# Side-chain chemistry at a minibinder interface with a HicB family protein

The site on this HicB family protein, from Candidatus Atribacteria bacterium HGW-Atribacteria-1, posed a problem of mixed chemistry. Leucine, isoleucine, alanine and tyrosine lay among polar and charged groups on helices and a neighbouring strand, so a binder had to cover nonpolar surface while accommodating groups that need water or a polar partner.

Target sequence, possibly a single domain: MKKEMIYIILTYMINKEDKMFFAHCPELDIASQGETVEEANNNLKDAVILYLDTIEELGTREEIFKKRNIKIYHYKPKPTSRKINMPKSYNNFPFITQQAMSIT

Starting 74-residue minibinder: NDEEEVEIDEEILEEVKEAVEEIAKENKLEVKKPKLKTLKDAKEVLKEILKQPPDVPNLSPLLIALYKIKRKLR

Modelled complex:
């Protein structure tokens, strides 16, 4: 059988609260935090990867994506995505980005 | 596999235990209490939680604790 290349699009929202930054992935309802925007974003990405790896291993991934209305793409989608290369201090929150993620 | 046998720092281990207790309490789940010493042990607990209702809320504290362990291995 031929391996399928599959992708999903995830949203990363970053907010500042006092001196901390909070990152949230609404599609998976996963949150993280950090002392900088970059730290909060990287922590969220690490948490998302761990979660996705776990549900793939358990075989529940498709059921969860269906329940959460996460669309599966069989080609690399072209969302409006930007790598976050941000200064440590930012005044215009929330930052919202979307990225395609391979989950093959 | 060698990375998964690394013993968990005592402070992070307590964070993992607290996160698991909160998830179990909030979702009225019974989670087996395995001996938690290594990253592998913690990953098994995560898998056990996710085998129950496939959509368990409030996973973030546990996921945070686990990636802290993985980050210290780098």
């Amino acid at each position: 059988m031929k391996k399928e290349m599959i992708y999903i699009i995830l949203t990363y929202m970053i907010n500042k609260e006092d001196k901390m930054f909070f990152a949230h992935c609404p599609e998976l309802d996963i949150a993280s935090q950090g002392e900088t925007v970059e730290e909060a974003n990287n922590n969220l990405k690490d948490a998302v990867i761990l979660y996705l790896d776990t549900i793939e291993e358990l075989g529940t991934r498709e059921e969860i994506f269906k329940k959460r209305n996460i669309k599966i793409y069989h080609y690399k989608p072209k969302p409006t995505s930007r790598k976050i290369n941000m200064p440590k201090s930012y005044n215009n929150f929330p930052f919202i980005t979307q990225q395609a993620m391979s989950i093959t | 596999n060698d990375e998964e046998e690394v013993e968990i720092d005592e402070e992070i281990l307590e964070e993992v235990k607290e996160a698991v207790e909160e998830i179990a309490k909030e979702n009225k789940l019974e989670v087996k209490k395995p001996k938690l010493k290594t990253l592998k042990d913690a990953k098994e607990v995560l898998k056990e939680i996710l085998k129950q209702p496939p959509d368990v809320p409030n996973l973030s504290p546990l996921l945070i604790a686990l990636y802290k362990i993985k980050r210290k291995l780098r």

The binder initially approached through its second and third helices and the loop between them. Each candidate was made from, and compared with, the working design, meaning the best obtained so far. All structures and effects on binding were computed rather than measured.

## 1. L66K

Predicted affinity following L66K decreased sharply. In the binder's third helix, Leu66 had rested against target Leu50; with lysine, the complex could not be modelled reliably. A charge was probably ill-suited to this nonpolar contact.

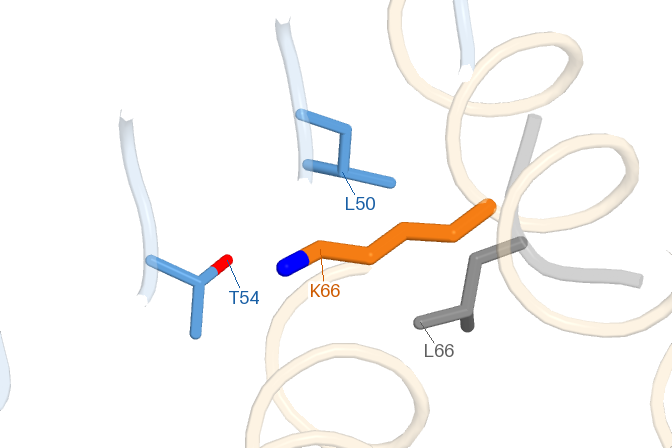
L66K near target Leu50 and Thr54, with the old side chain gray, the new one orange and target residues blue. Here and below, any dashes link polar atoms that lie close in one sampled model; the text follows the consensus of the predictions, so the two can differ.

## 2. K47Y, L63E and R71Y

Versus the working design, K47Y with L63E and R71Y was predicted to bind far worse. No dependable arrangement emerged. Binder Leu63 had nestled among target Ile30, Ala47, Leu50 and Tyr51, where burying glutamate would be costly. The tyrosines also removed the charges behind salt bridges from binder Lys47 to target Glu57 and binder Arg71 to target Asp46.

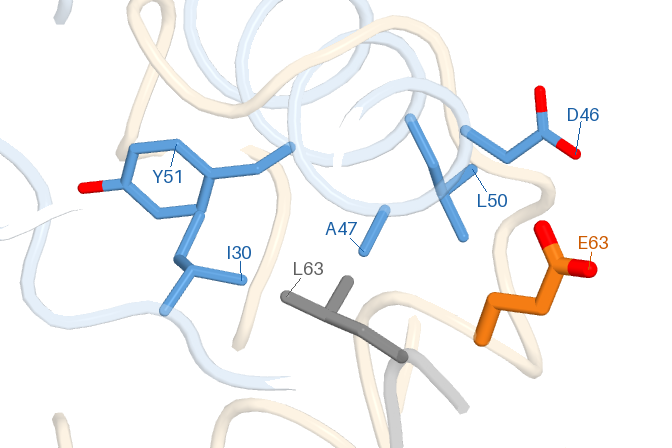
L63E, overlaid on the earlier pose, near target Ile30, Ala47, Leu50 and Tyr51.

## 3. K51Q, L63D and Y67L

Per the model, K51Q, L63D and Y67L together probably lowered affinity greatly. The binder's placement became uncertain. Aspartate put charge at the nonpolar position 63, while leucine could not reproduce the hydrogen bonds from binder Tyr67 to target Ser32 and Asn43. Binder Lys51, which had touched target Leu58, changed too, so no single cause was isolated.

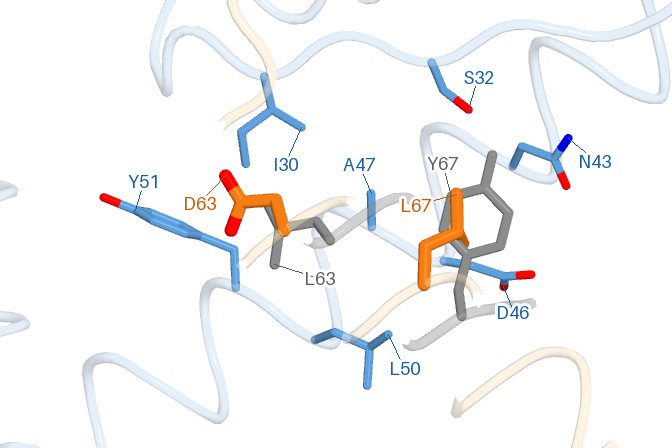
Y67L and L63D near target Ile30, Ser32, Asn43 and Tyr51.

## 4. K51R, V56P and I64E

The K51R, V56P and I64E variant showed improved predicted binding and became the working design. Binder Arg51 lay against target Leu58, as lysine had. Loop position 56 made no lasting contact before or after, Glu64 gave up isoleucine's contact with target Ser32, and binder Leu50 left target Tyr51. These contacts did not explain the gain.

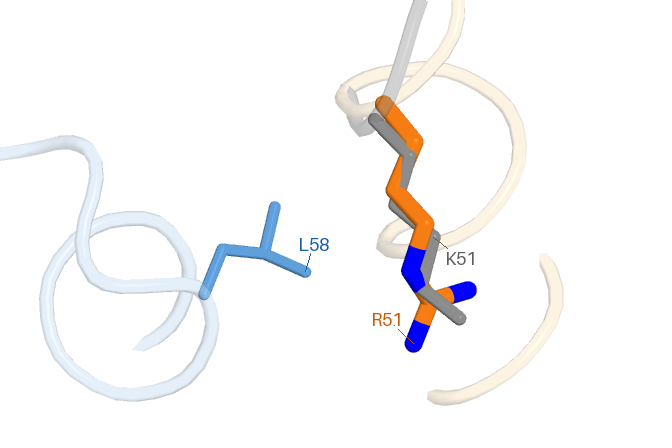
K51R beside target Leu58.

## 5. L66I, Y67W and R71Q

For L66I, Y67W and R71Q together, the prediction was weaker binding. Binder Ile66 still met target Leu50, and binder Leu50 regained target Tyr51. However, Trp67 touched only target Asp46, losing tyrosine's hydrogen bond to Ser32 and contacts with Asn43 and Ala47. Gln71 lost arginine's hydrogen bond to target Asn43 and salt bridge with Asp46. These polar losses plausibly drove the decline.

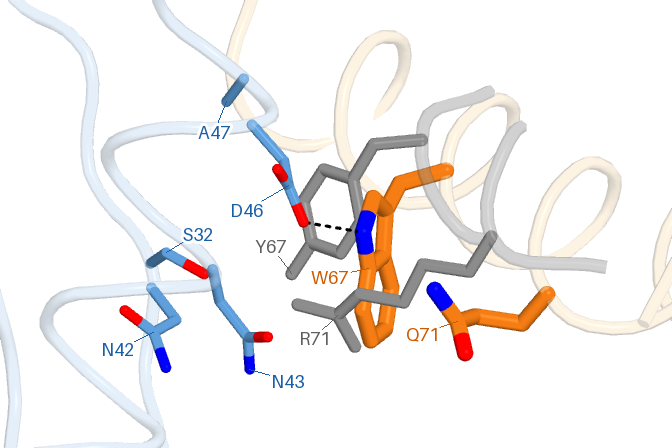
Y67W and R71Q near target Ser32, Asn43, Asp46 and Ala47.

## 6. S60I

Our model estimated that S60I diminished binding severely. Binder Ser60, in the third helix, had hydrogen-bonded to the backbone of target Ala31. Isoleucine, bulkier and lacking a hydroxyl, yielded no reliable complex, suggesting that this close approach to the strand needed a small polar residue.

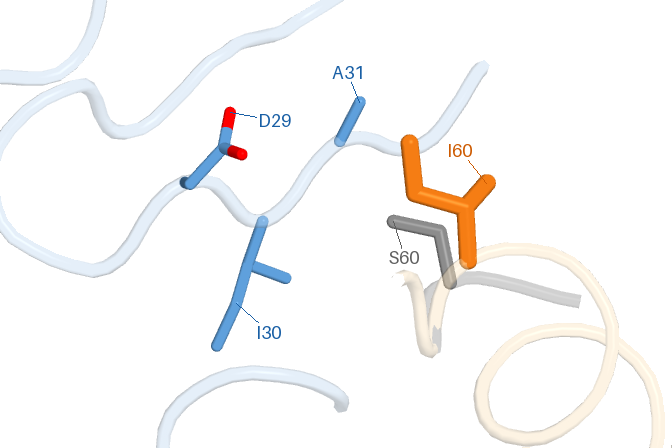
S60I near target Asp29, Ile30 and Ala31.

## 7. K43R, K47N and Y67W

Modelled affinity following K43R, K47N and Y67W fell steeply. Binder Lys43 had made no persistent contact, but asparagine at 47 could not retain the salt bridge with target Glu57, and tryptophan again removed the hydroxyl at 67. Together these changes may explain why the binding geometry was unresolved.

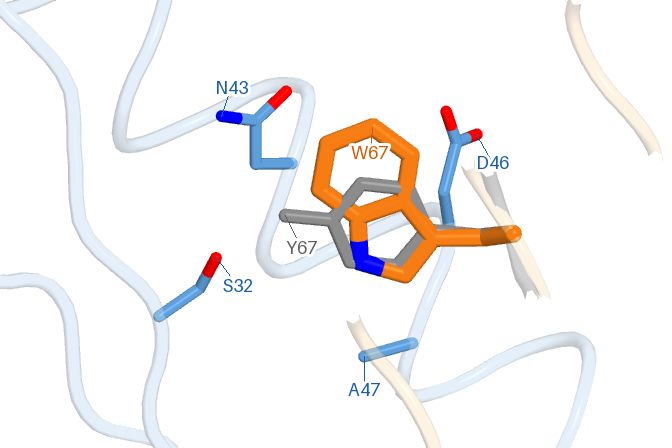
Y67W near target Ser32, Asn43, Asp46 and Ala47.

## 8. L50F, L66Q and Y67F

Against the working design, L50F with L66Q and Y67F was expected to bind much worse. The binder found no convincing placement. A ring at binder position 50 may have crowded target Thr54 and Leu58, glutamine brought polarity against target Leu50, and Phe67 could not hydrogen-bond to target Ser32.

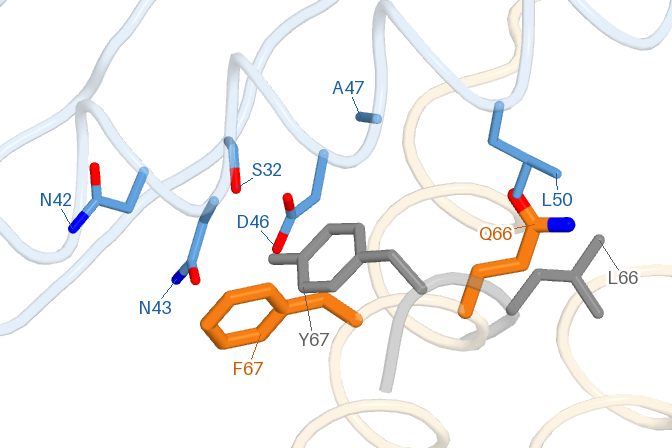
Y67F and L66Q, overlaid on the earlier pose, near target Ser32, Asn43 and Leu50.

## 9. E14Q, D55E and L66I

According to the model, E14Q, D55E and L66I probably boosted affinity, and all were carried forward. In the binder's loop, Glu55 kept aspartate's salt bridge with target Arg68, while also hydrogen-bonding to target Tyr51 and touching both it and target Ile64. Its extra methylene plausibly supplied the reach, although this edit was not isolated.

Binder position 14, in the first helix, remained off the interface, and Ile66 preserved the contact with target Leu50. Binder Lys47 and Leu50 gained contacts with target Thr54 and Tyr51, respectively.

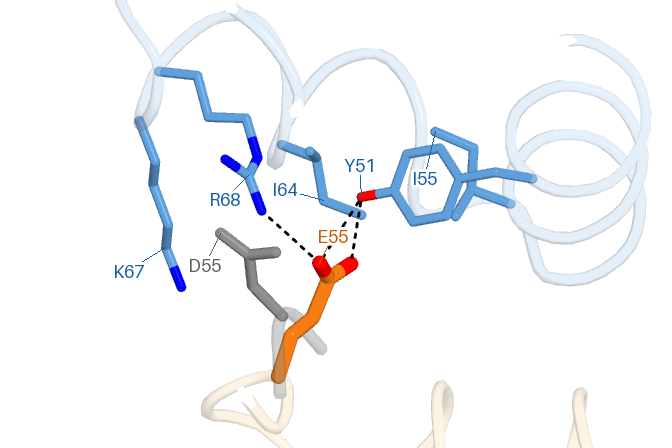
D55E near target Tyr51, Ile64 and Arg68.

## 10. K47N, L50K and S60Q

The K47N, L50K and S60Q variant showed greatly reduced binding in the calculation. No trustworthy complex formed. Asn47 forfeited the charge pairing with target Glu57, Lys50 introduced charge where leucine had covered target Tyr51 and Thr54, and Gln60 may have been too long for serine's place beside target Ala31.

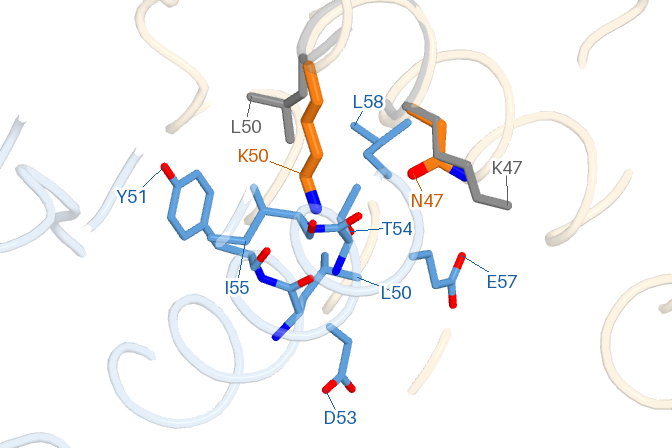
L50K and K47N, overlaid on the earlier pose, near target Tyr51, Thr54 and Glu57.

## 11. R71K

For R71K, the computed verdict was that binding went down. Lysine kept the hydrogen bond to target Asn43 and the salt bridge with Asp46, but lost arginine's packing against Asn43. Binder Tyr67 gained a hydrogen bond to target Asn43, while binder Leu63 lost contact with target Ala47. Charge alone seemed insufficient; arginine's broad guanidinium group may have fitted better.

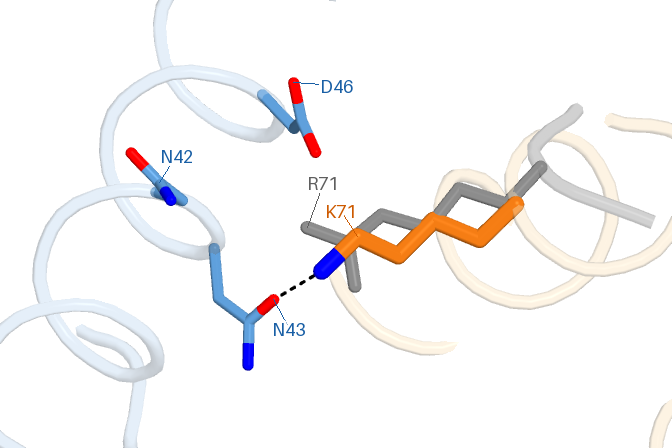
R71K near target Asn42, Asn43 and Asp46.

## 12. L46I, Y67H and K70I

Our model estimated that L46I, Y67H and K70I cut binding substantially. The binder's orientation was uncertain. Branching near the backbone at 46 may have disturbed leucine's fit against target Leu50 and Thr54, and the shorter His67 may not have reached target Ser32. Binder Lys70 had had no regular partner.

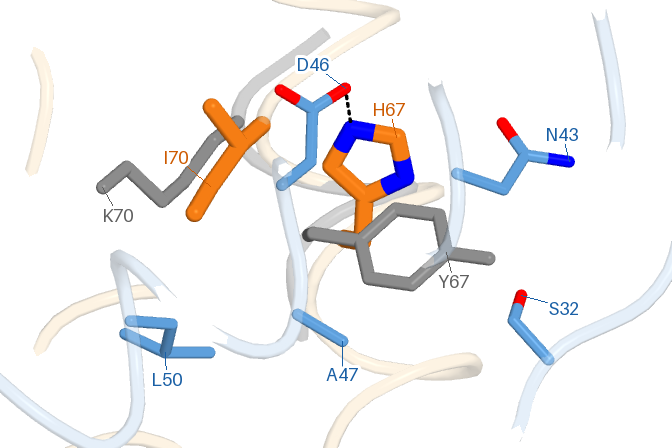
Y67H and K70I near target Ser32, Asp46 and Leu50.

## 13. K47H, E55R and L59Q

Predicted affinity after K47H, E55R and L59Q dropped sharply, leaving no dependable structure. Largely neutral histidine was probably a poor partner for target Glu57, binder Arg55 would repel target Arg68, and Gln59 replaced a nonpolar contact with target Tyr51.

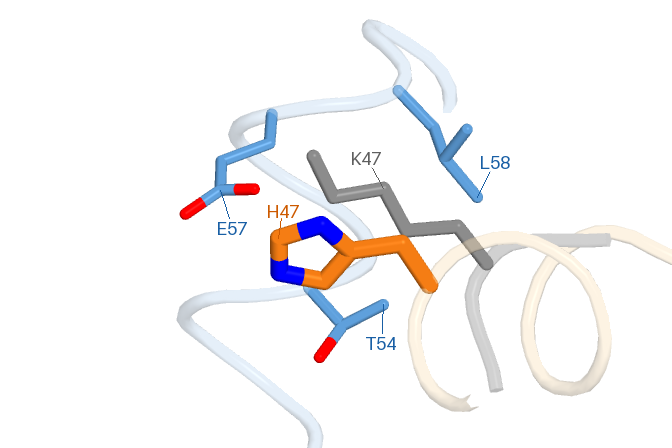
K47H, overlaid on the earlier pose, near target Thr54, Glu57 and Leu58.

## 14. E55D, L63S and R71K

Relative to the working design, E55D with L63S and R71K was predicted to bind far worse. The interface could not be defined. Asp55 shortened the side chain that had reached target Tyr51, and R71K had already been unfavourable alone. Serine at 63 probably also left leucine's nonpolar pocket underfilled.

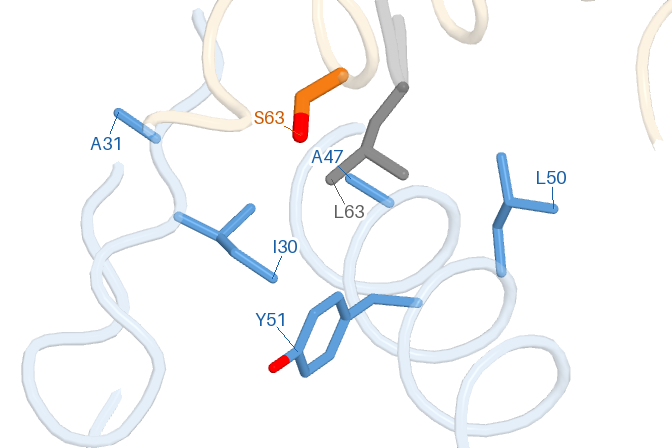
L63S, overlaid on the earlier pose, near target Ile30, Ala47, Leu50 and Tyr51.

## 15. L50F, E55K and Y67H

Per the model, L50F, E55K and Y67H probably lowered affinity markedly. No credible binding mode remained. Binder Lys55 reversed the charge facing target Arg68, while Phe50 and His67 altered the shapes that had met target Tyr51 and Ser32, respectively. Any of these could have contributed.

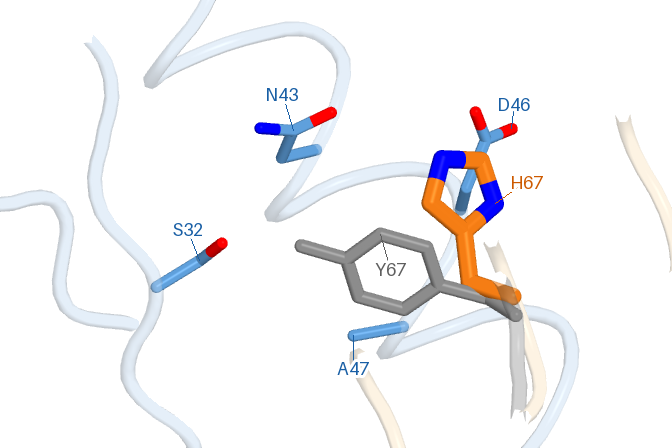
Y67H near target Ser32, Asn43, Asp46 and Ala47.

## 16. L46V, K47H and L63M

The L46V, K47H and L63M variant showed much weaker predicted binding. The complex was poorly determined. Val46 offered less reach toward target Leu50 and Thr54, and Met63 exchanged a branched pocket filler for a flexible one. His47 probably weakened the pairing with target Glu57, so the nonpolar edits could not be judged separately.

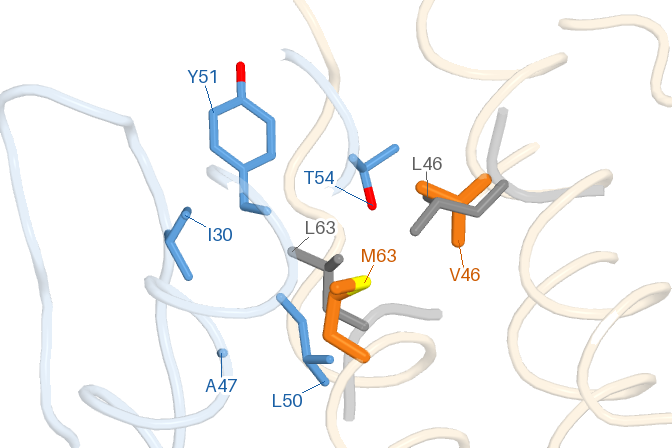
L63M and L46V near target Ile30, Leu50, Tyr51 and Thr54.

## 17. L50I, L59F and L63I

For L50I, L59F and L63I, the forecast was a steep fall in binding. All three binder leucines had touched target Tyr51. Their replacements were also hydrophobic, yet gave no reliable complex, suggesting that shape mattered around this ring.

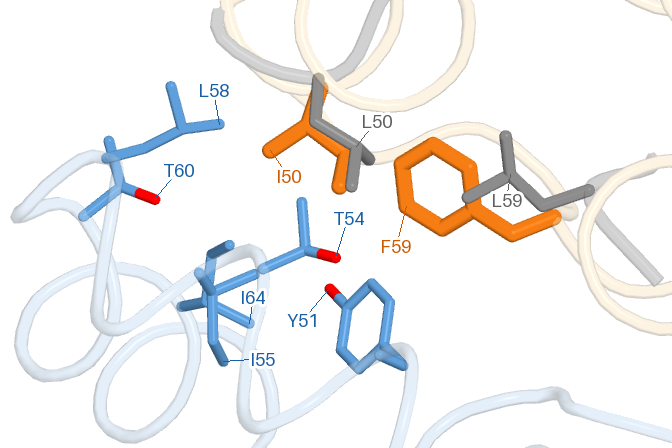
L50I and L59F near target Tyr51, Thr54 and Leu58.

## 18. L59R, L63W and K70N

Our model estimated that L59R, L63W and K70N diminished binding greatly. The binder could not be placed with assurance. Tryptophan probably overfilled the pocket between target Ile30 and Tyr51, and Arg59 brought charge to leucine's contact with that tyrosine. Binder position 70 had no established contact to lose.

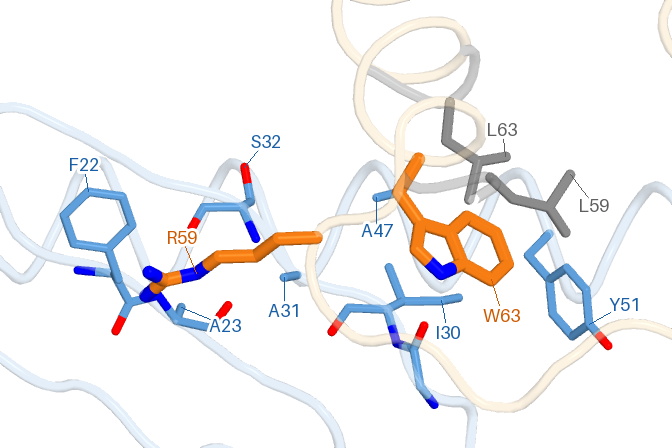
L63W and L59R, overlaid on the earlier pose, near target Ile30, Ala47 and Tyr51.

## 19. P57K

Computed affinity following P57K increased, and the edit was kept. Binder Pro57, in the loop, had only grazed target Asp29, and lysine made no sustained contact. Binder Lys47 lost its packing against target Glu57 but kept the salt bridge. The contacts did not account for the gain; altered loop flexibility or attraction to target Asp29 remained conjectures.

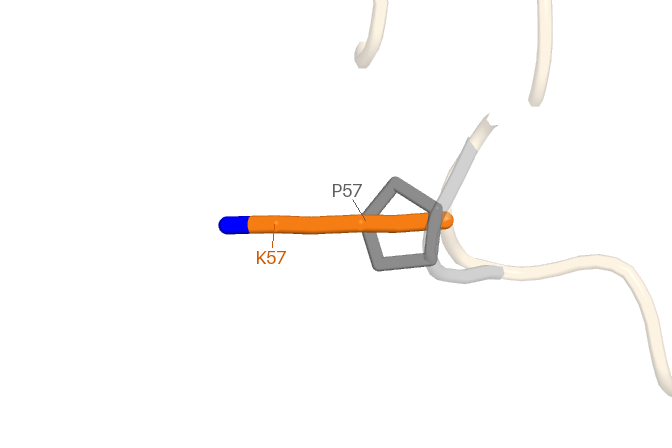
P57K, with no target residue close enough to be drawn.

## What the target favoured

The best design combined E14Q, K51R, D55E, V56P, P57K, I64E and L66I, and was predicted to bind far better than the starting design.

Final sequence: NDEEEVEIDEEILQEVKEAVEEIAKENKLEVKKPKLKTLKDAKEVLKEILRQPPEPKNLSPLLEAIYKIKRKLR

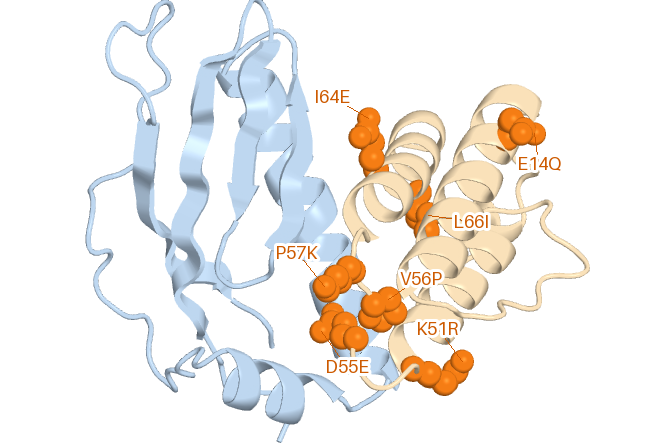
The final complex, with the target pale blue, the binder pale orange and side chains differing from the start as orange spheres.

The predictions favoured a closely fitted aliphatic centre: binder Leu63 among target Ile30, Ala47, Leu50 and Tyr51, flanked by leucines at binder positions 46, 50 and 59, with leucine or isoleucine at 66. Around it, they favoured binder Ser60 at the backbone of target Ala31, Tyr67 reaching target Ser32, and Arg71 engaging target Asn43 and Asp46. Binder Lys47 and Glu55 supplied complementary charges to target Glu57 and Arg68, with Glu55 also reaching target Tyr51, while binder Arg51 covered target Leu58.

The clearest changes to avoid, each predicted to weaken binding alone, were lysine at binder position 66, isoleucine at 60 and lysine at 71. Evidence from combined edits also argued against polar or reshaped residues in the nonpolar centre, replacement of Tyr67 or Lys47, and positive charge at 55.